A minibinder against a HepT family RNase toxin

The surface covered by this binder was a mostly helical face of a HepT family RNase toxin, part of a type VII toxin-antitoxin system from Oscillatoriales. Leucines, an isoleucine and a few aromatic rings gave it a hydrophobic character, with charged side chains set among them. The binder, 63 residues long, lay against it through its first and third helices. The structures and binding effects described here, however plausible, were computed and not measured.

Target sequence: MDSGLVEMRLQLLNKYLKTLQDFQSVSLNEFLDSFDNQLIVERLLYLILDISLGINRHILLTDYQGFPETNELCFLELGKNGIIASDLAYNLADWIRIRDILEYQHENIDLKVVYACISRALEEYPLYMRQVNNYLNSLEVNNG

Starting binder sequence: MEKFTIEEVKRLMKKGPLSEETFIAVIEFLKEYRKNGHEDDPFIKYLLRVFELSLESIKLLNQ

Here is the predicted structure of the unmutated complex.
Amino acid sequence: MDSGLVEMRLQLLNKYLKTLQDFQSVSLNEFLDSFDNQLIVERLLYLILDISLGINRHILLTDYQGFPETNELCFLELGKNGIIASDLAYNLADWIRIRDILEYQHENIDLKVVYACISRALEEYPLYMRQVNNYLNSLEVNNG
Amino acid sequence: MEKFTIEEVKRLMKKGPLSEETFIAVIEFLKEYRKNGHEDDPFIKYLLRVFELSLESIKLLNQ
Repeated sequence: MDSGLVEMRLQLLNKYLKTLQDFQSVSLNEFLDSFDNQLIVERLLYLILDISLGINRHILLTDYQGFPETNELCFLELGKNGIIASDLAYNLADWIRIRDILEYQHENIDLKVVYACISRALEEYPLYMRQVNNYLNSLEVNNG
Repeated sequence: MEKFTIEEVKRLMKKGPLSEETFIAVIEFLKEYRKNGHEDDPFIKYLLRVFELSLESIKLLNQ
């Protein structure tokens, strides 16, 4: 396993989360009234999801000889292999459907859903990062 | 000079995929735009930050 590439992606994911954290104090009404805030938050949420899928892909291709056909199944496979907790895996797999809802429900529901995702991402993705880091550390004991 | 506008940068942000060369060009535009009377604009700060972080990601994938 070249854990360095996963570690560099985790560092980038952390930078996305720190940037998103600046929007945690924005009220719902302020968010709904600011197209600029909406654009930045939507893009940060996309980047967070995209980099985590890249991490999942790298781990599964390198250590597990392949990856599932869908991004949702990639999160679930991490759970099945004990890399992340199973309940966390289900929560993160649900992000794929949230992205699809945002794309199809663009006009009416997506802004309140997007706003709710700020807190959700700041809770769930630090757990994901910690558990993936623990996995990587377990591998390095064998390469001492 | 091939120019961007802030509205075009917003549109590019919603559209993908963008080339590494395009990200670099947008970043250079945003740095200059920020220096020219927009240093205190939080939106421009975060827009630049997001493009810089995106470029970093692309460079990782090319390794």

Each step introduced mutations into the parent sequence, meaning the best design up to that point.

The first step was M13N+F43V. Binder Met13, on the first helix, lay against target Leu39 and Arg43, with a backbone hydrogen bond to the latter, while Phe43, on the third, covered target Asp36, Leu39 and Ile40. The predicted grip on the target loosened greatly. Asn13 kept both neighbours and hydrogen-bonded to the Leu39 backbone, but Val43 reached only Asp36, and binder Leu47 also left Ile40. Poorer hydrophobic cover may have been the cost, though neither mutation could be singled out.

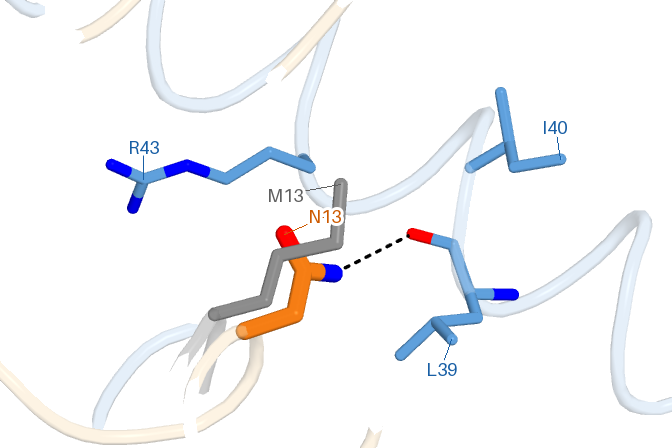
M13N beside target Leu39, Ile40 and Arg43, with the old side chain gray, the new one orange and target residues blue. Dashes in these pictures mark polar contacts in a single prediction; some don't hold up in repeat predictions, and the text doesn't count them.

Next came M13F+R49E, replacing the same methionine over target Leu39 and Arg43, and binder Arg49, which only grazed target Lys15 and Thr19. The computed consequence was that binding worsened. Phe13 added a contact with target Ile40 and Glu49 hydrogen-bonded to Thr19, so the contacts did not explain the decline.

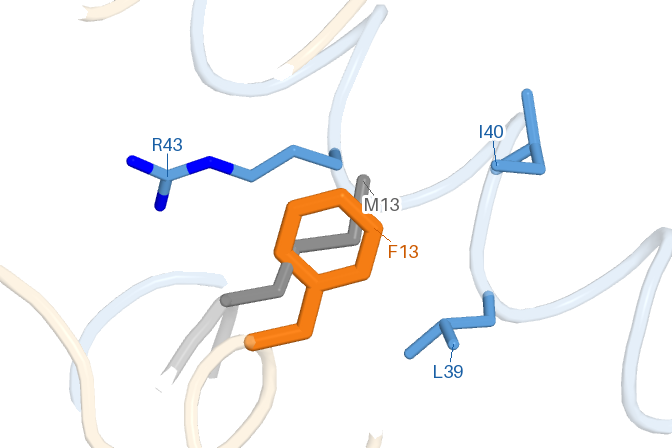
M13F with target Leu39, Ile40 and Arg43.

L53N+E56R changed two neighbours on the third helix. Binder Leu53 sat among target Leu12, Lys15 and Tyr16, and Glu56 touched Leu12 while forming a salt bridge with Lys15. What the pair produced was much weaker predicted binding, and the binder could not be placed reliably. Plausibly a polar amide suited the leucine's niche poorly, while arginine put a positive charge next to the target's lysine.

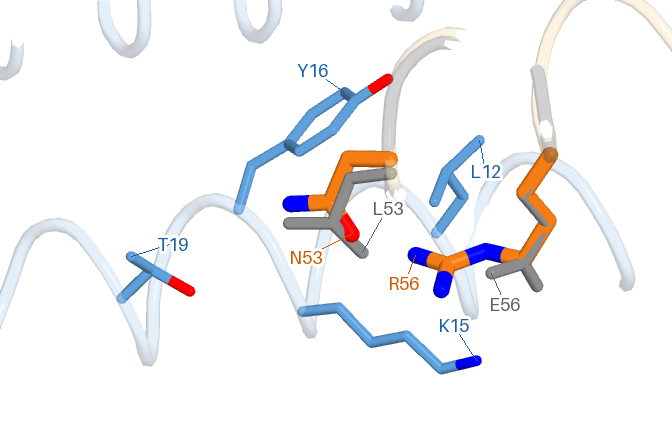
L53N+E56R laid onto the parent's pose, with target Leu12, Lys15, Tyr16 and Thr19.

M13E+L53N took the methionine from target Leu39 and Arg43, and the leucine from target Leu12, Lys15 and Tyr16. The modelled grip slackened severely, leaving no trustworthy pose. Glutamate might have been expected to pair with Arg43, but making a hydrophobic contact polar on both helices probably outweighed any such attraction.

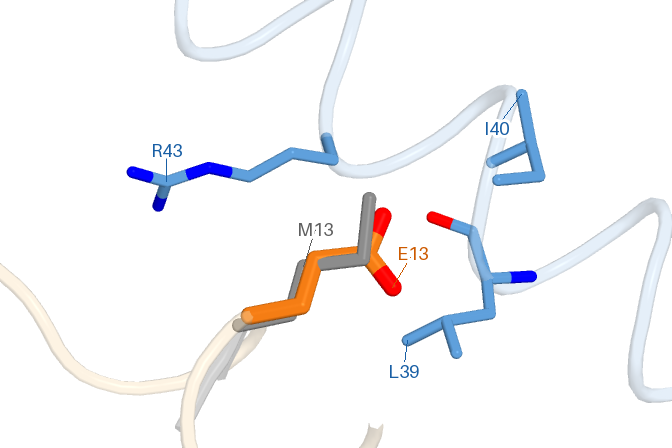
M13E laid onto the parent's pose, with target Leu39, Ile40 and Arg43.

In Y46L+L47T, the binder's Tyr46 had spanned target Thr19, Asp22, Phe23 and Ile40, hydrogen-bonding to Asp22, and its Leu47 had rested on Ile40. Here binding was predicted to worsen. Leu46 kept only Phe23 and Ile40, and Thr47 scarcely reached Ile40. A tyrosine offers both a ring for packing and a polar tip, and leucine apparently replaced only part of that.

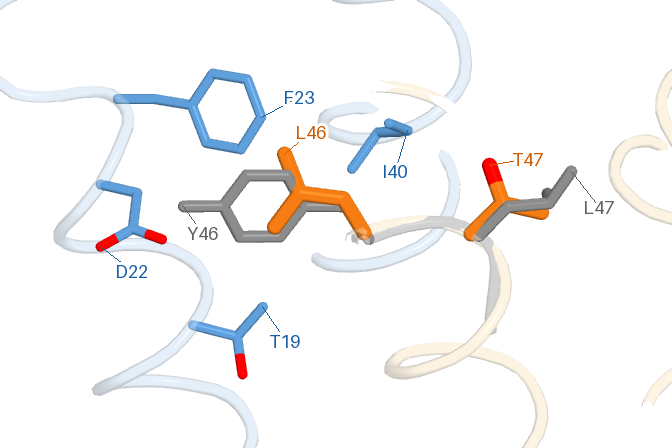
Y46L+L47T with target Thr19, Asp22, Phe23 and Ile40.

R49Y+E56Y put tyrosines in place of binder Arg49, at the fringe of target Lys15 and Thr19, and Glu56, the partner of target Leu12 and Lys15. What came of it was far weaker computed binding. Tyr49 settled against Thr19 and Tyr56 against Leu12, but the salt bridge disappeared, as did binder Met13's backbone hydrogen bond. Aromatic packing seemed a poor exchange for the charge pair.

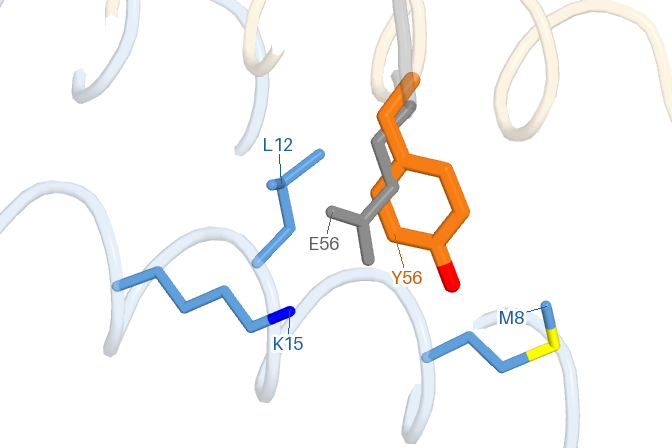
E56Y with target Met8, Leu12 and Lys15.

The following step was K10F+L53W. Binder Lys10 formed a salt bridge with target Asp36 and leaned on Leu39, while Leu53 occupied its niche at target Leu12, Lys15 and Tyr16. The predicted hold loosened sharply. Phe10 lay on target Phe35, Asp36 and Leu39, and Trp53 left Leu12 while reaching target Thr19, Leu44 and Leu47. The binder shifted, and the salt bridges to both Asp36 and Lys15 were lost, suggesting that the rings were accommodated at the expense of the original fit.

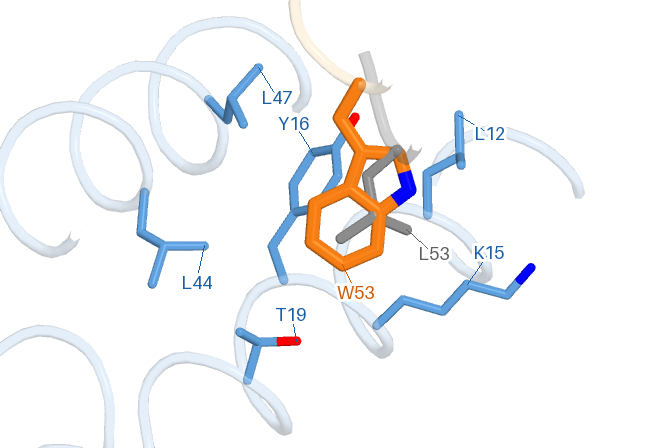
L53W with target Leu12, Lys15, Tyr16, Thr19, Leu44 and Leu47.

M13Q+Y46R altered the methionine on target Leu39 and Arg43 together with the tyrosine bonded to target Asp22. In the prediction, binding worsened greatly. Gln13 kept its neighbours but not the backbone hydrogen bond, and Arg46 touched only target Phe23 and Ile40. With no salt bridge to Asp22, its charge probably sat uncompensated beside hydrophobic side chains.

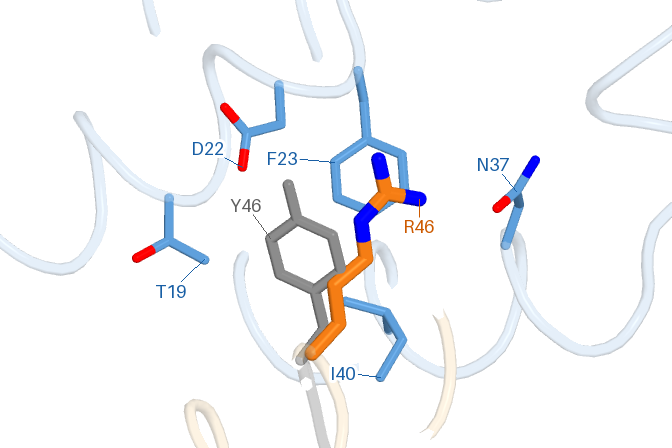
Y46R with target Thr19, Asp22, Phe23, Asn37 and Ile40.

F43L+S57G trimmed binder Phe43, which covered target Asp36, Leu39 and Ile40, and Ser57, which just brushed target Leu12, Tyr16 and Ile51. What this produced was tighter predicted binding, and the variant became the parent sequence. Leu43 touched only Asp36 and Gly57 made little contact, but binder Met13 gained target Ile40 and binder Leu60 gained target Leu12. Smaller side chains may have let the helices seat more closely. Since the earlier Val43 had also touched only Asp36, that contact alone could not explain the gain, and the credit belonged to the pair.

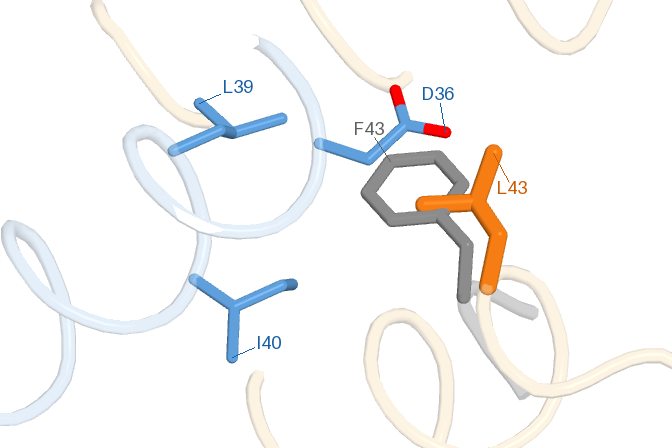
F43L with target Asp36, Leu39 and Ile40.

On this background, L43R+L53S replaced binder Leu43, next to target Asp36, and Leu53, now against target Lys15 and Tyr16 with a backbone hydrogen bond to Tyr16. The computed grip weakened drastically, and no dependable arrangement of the complex emerged. As with asparagine, a small polar residue at position 53 was a likely liability, although the arginine may have contributed.

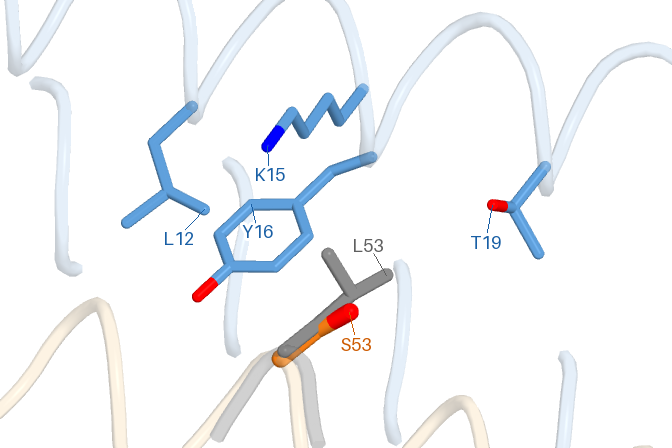
L53S laid onto the parent's pose, with target Leu12, Lys15, Tyr16 and Thr19.

R49I+S54T involved two binder residues with only glancing contacts, Arg49 near target Lys15 and Thr19, and Ser54 near target Arg43 and Leu47. Predicted binding held about level, and the parent sequence was retained. Ile49 rested on Thr19, while Thr54 hardly met target Leu47. Apparently little had been gained or given up.

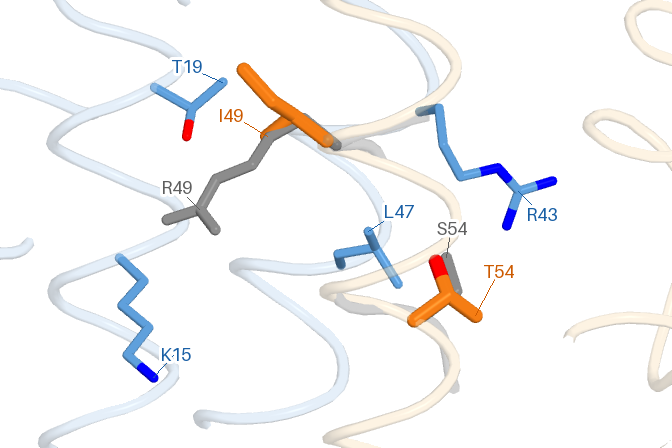
R49I+S54T with target Lys15, Thr19, Arg43 and Leu47.

M13L+L53G exchanged binder Met13, by then on target Leu39, Ile40 and Arg43, and removed the side chain lying against target Lys15 and Tyr16. What resulted was weaker modelled binding. Leu13 missed Ile40, and Gly53 kept only the backbone hydrogen bond to Tyr16. Despite some new contacts elsewhere, binder Glu56 lost its salt bridge and binder Leu60 left target Leu12, so emptying position 53 may have unsettled that stretch of helix.

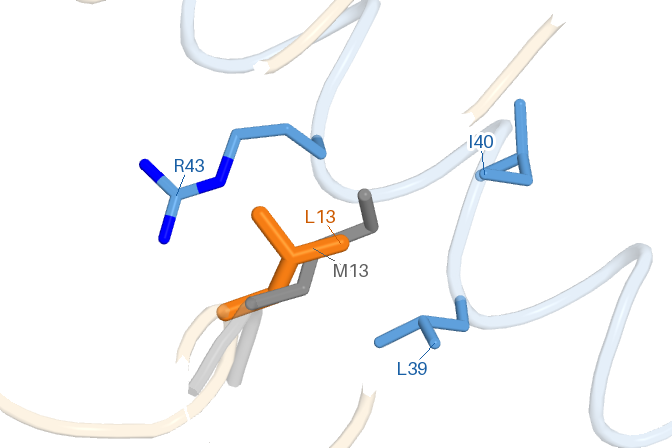
M13L with target Leu39, Ile40 and Arg43.

Y46L+L53Y swapped the binder's tyrosine at target Thr19, Asp22, Phe23 and Ile40 with its leucine at target Lys15 and Tyr16. The predicted grip loosened. Tyr53 kept the leucine's contacts and added target Leu12, but Leu46 held only Ile40. Binder Arg49 picked up a salt bridge to Asp22, which seemingly did not make up for the missing Tyr46.

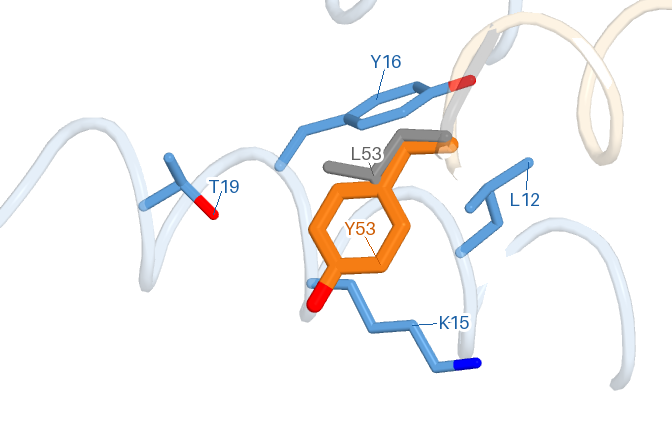
L53Y with target Leu12, Lys15, Tyr16 and Thr19.

Then came K14R+L61K. Binder Lys14 lay on target Leu39 with a backbone hydrogen bond to the target loop residue His106, and Leu61 only skimmed target Arg9 and Asp50. The computed consequence was that binding improved, and both mutations joined the parent sequence. Arg14 kept the lysine's contacts, added packing against target Phe35 and His106, and formed a salt bridge with target Glu42. Lys61 paired with Asp50, and binder Ser54 gained a hydrogen bond to target Arg43. The likely benefit was that two more acidic residues were engaged without sacrificing packing, though the share of each mutation was unknown.

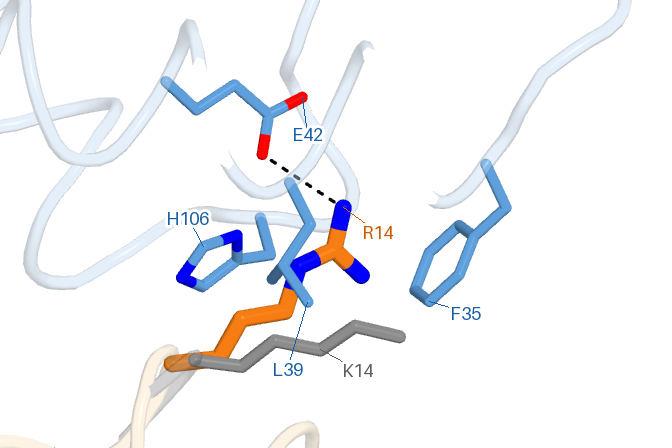
K14R with target Phe35, Leu39, Glu42 and His106.

R14D+L60R replaced that arginine at target Glu42, along with binder Leu60, which covered target Met8, Arg9 and Leu12. What they produced was far weaker predicted binding, with no credible placement of the binder. Repulsion was a reasonable inference at both sites, since aspartate would face Glu42 and the new arginine would face Arg9.

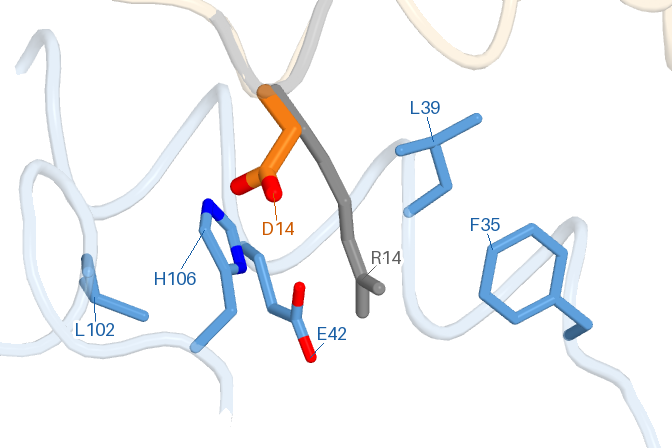
R14D laid onto the parent's pose, with target Phe35, Leu39, Glu42, Leu102 and His106.

S54Y+E56F made aromatics of binder Ser54, hydrogen-bonded to target Arg43, and Glu56, which touched target Leu12 and paired with Lys15. The modelled hold weakened. Tyr54 lay against target Arg43 and Leu47, and Phe56 stayed on Leu12, but both of those polar links were gone. Again, rings appeared not to repay the loss of matched polar partners.

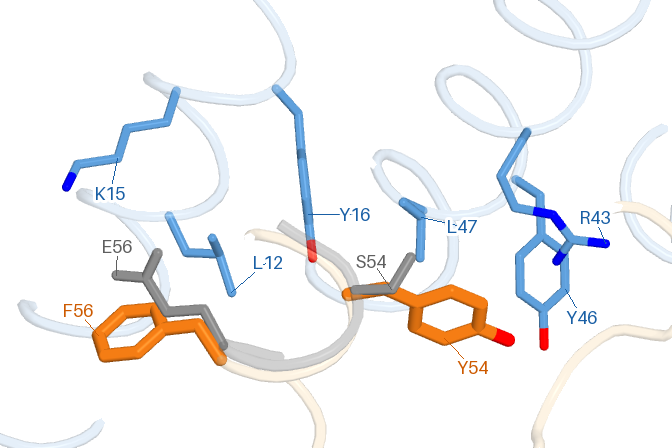
S54Y+E56F with target Leu12, Lys15, Tyr16, Arg43, Tyr46 and Leu47.

Y46A+L53V shortened the binder's tyrosine over target Thr19, Asp22, Phe23 and Ile40 and its leucine on target Lys15 and Tyr16. Binding was predicted to worsen by a wide margin. Ala46 scarcely met Ile40, Val53 kept only Tyr16, and the hydrogen bonds from binder Arg14 and Ser54 vanished too. Underfilling both sites probably disturbed the seating of the whole binder.

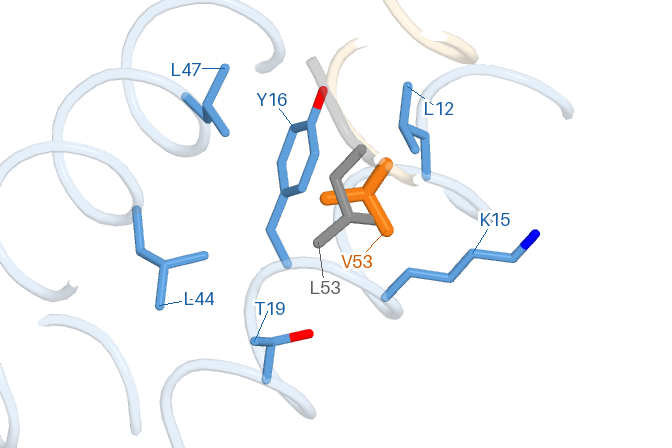
L53V with target Leu12, Lys15, Tyr16, Thr19, Leu44 and Leu47.

K10Y+Y46I changed binder Lys10, paired with target Asp36, and binder Tyr46, bonded to target Asp22. What followed was much weaker computed binding. Tyr10 covered target Phe35, Asp36 and Leu39 but offered Asp36 a hydrogen bond in place of the salt bridge, and Ile46 touched only target Phe23 and Ile40. Both aspartates were presumably less well satisfied.

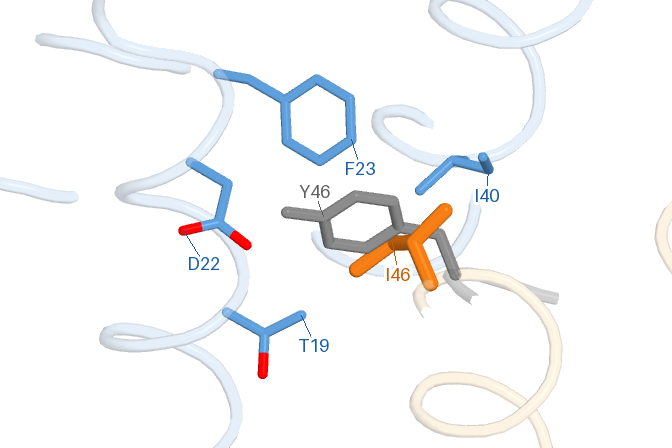
Y46I with target Thr19, Asp22, Phe23 and Ile40.

L53W+S54H enlarged binder Leu53, on target Lys15 and Tyr16, and Ser54, bonded to target Arg43. The predicted grip loosened. Trp53 spread onto target Thr19, Leu44 and Leu47, and His54 onto target Arg43, Tyr46 and Leu47. However, the serine's hydrogen bond and the Lys15 salt bridge were lost, and binder Val50 and Leu60 left target Ile40 and Leu12 respectively. Local bulk seemed to cost contacts along the helix.

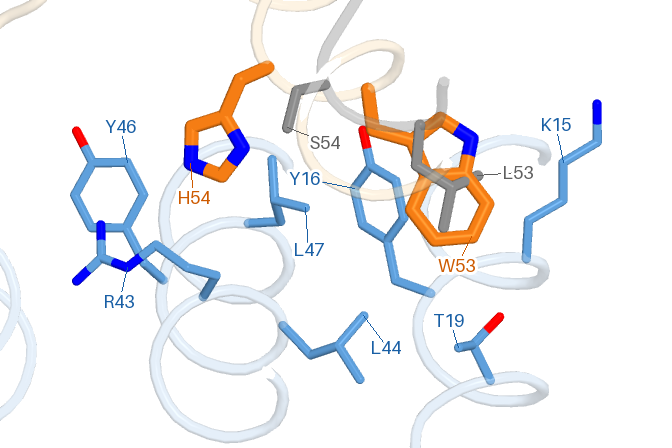
L53W+S54H with target Lys15, Tyr16, Thr19, Arg43, Leu44, Tyr46 and Leu47.

The best design was therefore K14R+F43L+S57G+L61K. Its interface was modelled with confidence, and its predicted binding was far better than that of the starting binder.

Final binder sequence: MEKFTIEEVKRLMRKGPLSEETFIAVIEFLKEYRKNGHEDDPLIKYLLRVFELSLEGIKLKNQ

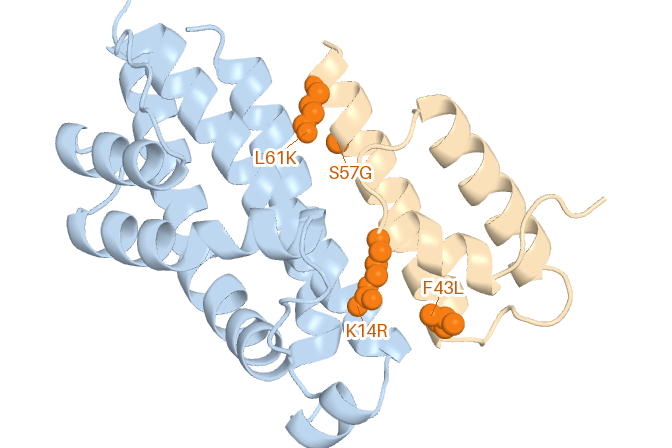
The whole final complex, with the target pale blue, the binder pale orange and the side chains that differ from the start as orange spheres.

Because mutations always came in pairs, the preferences at single positions remained inferences. The predictions favored a binder with moderately sized hydrophobic side chains: Met13, Leu47 and Val50 over the target's Leu39, Ile40, Arg43 and Leu44 patch, Leu53 against target Lys15 and Tyr16, and Leu60 over target Met8, Arg9 and Leu12. They favored tyrosine at binder position 46, where it could both pack and hydrogen-bond to target Asp22, and the smaller Leu43 and Gly57 taken together. Position 49 appeared more permissive.

Around that core, the predictions favored matched polar partners, with binder Lys10, Arg14, Ser54, Glu56 and Lys61 meeting target Asp36, Glu42, Arg43, Lys15 and Asp50 respectively. They argued against polar or undersized replacements at positions 13 and 53, like charges facing each other, tryptophan at 53, and aromatic rings that gained contact at the price of a salt bridge.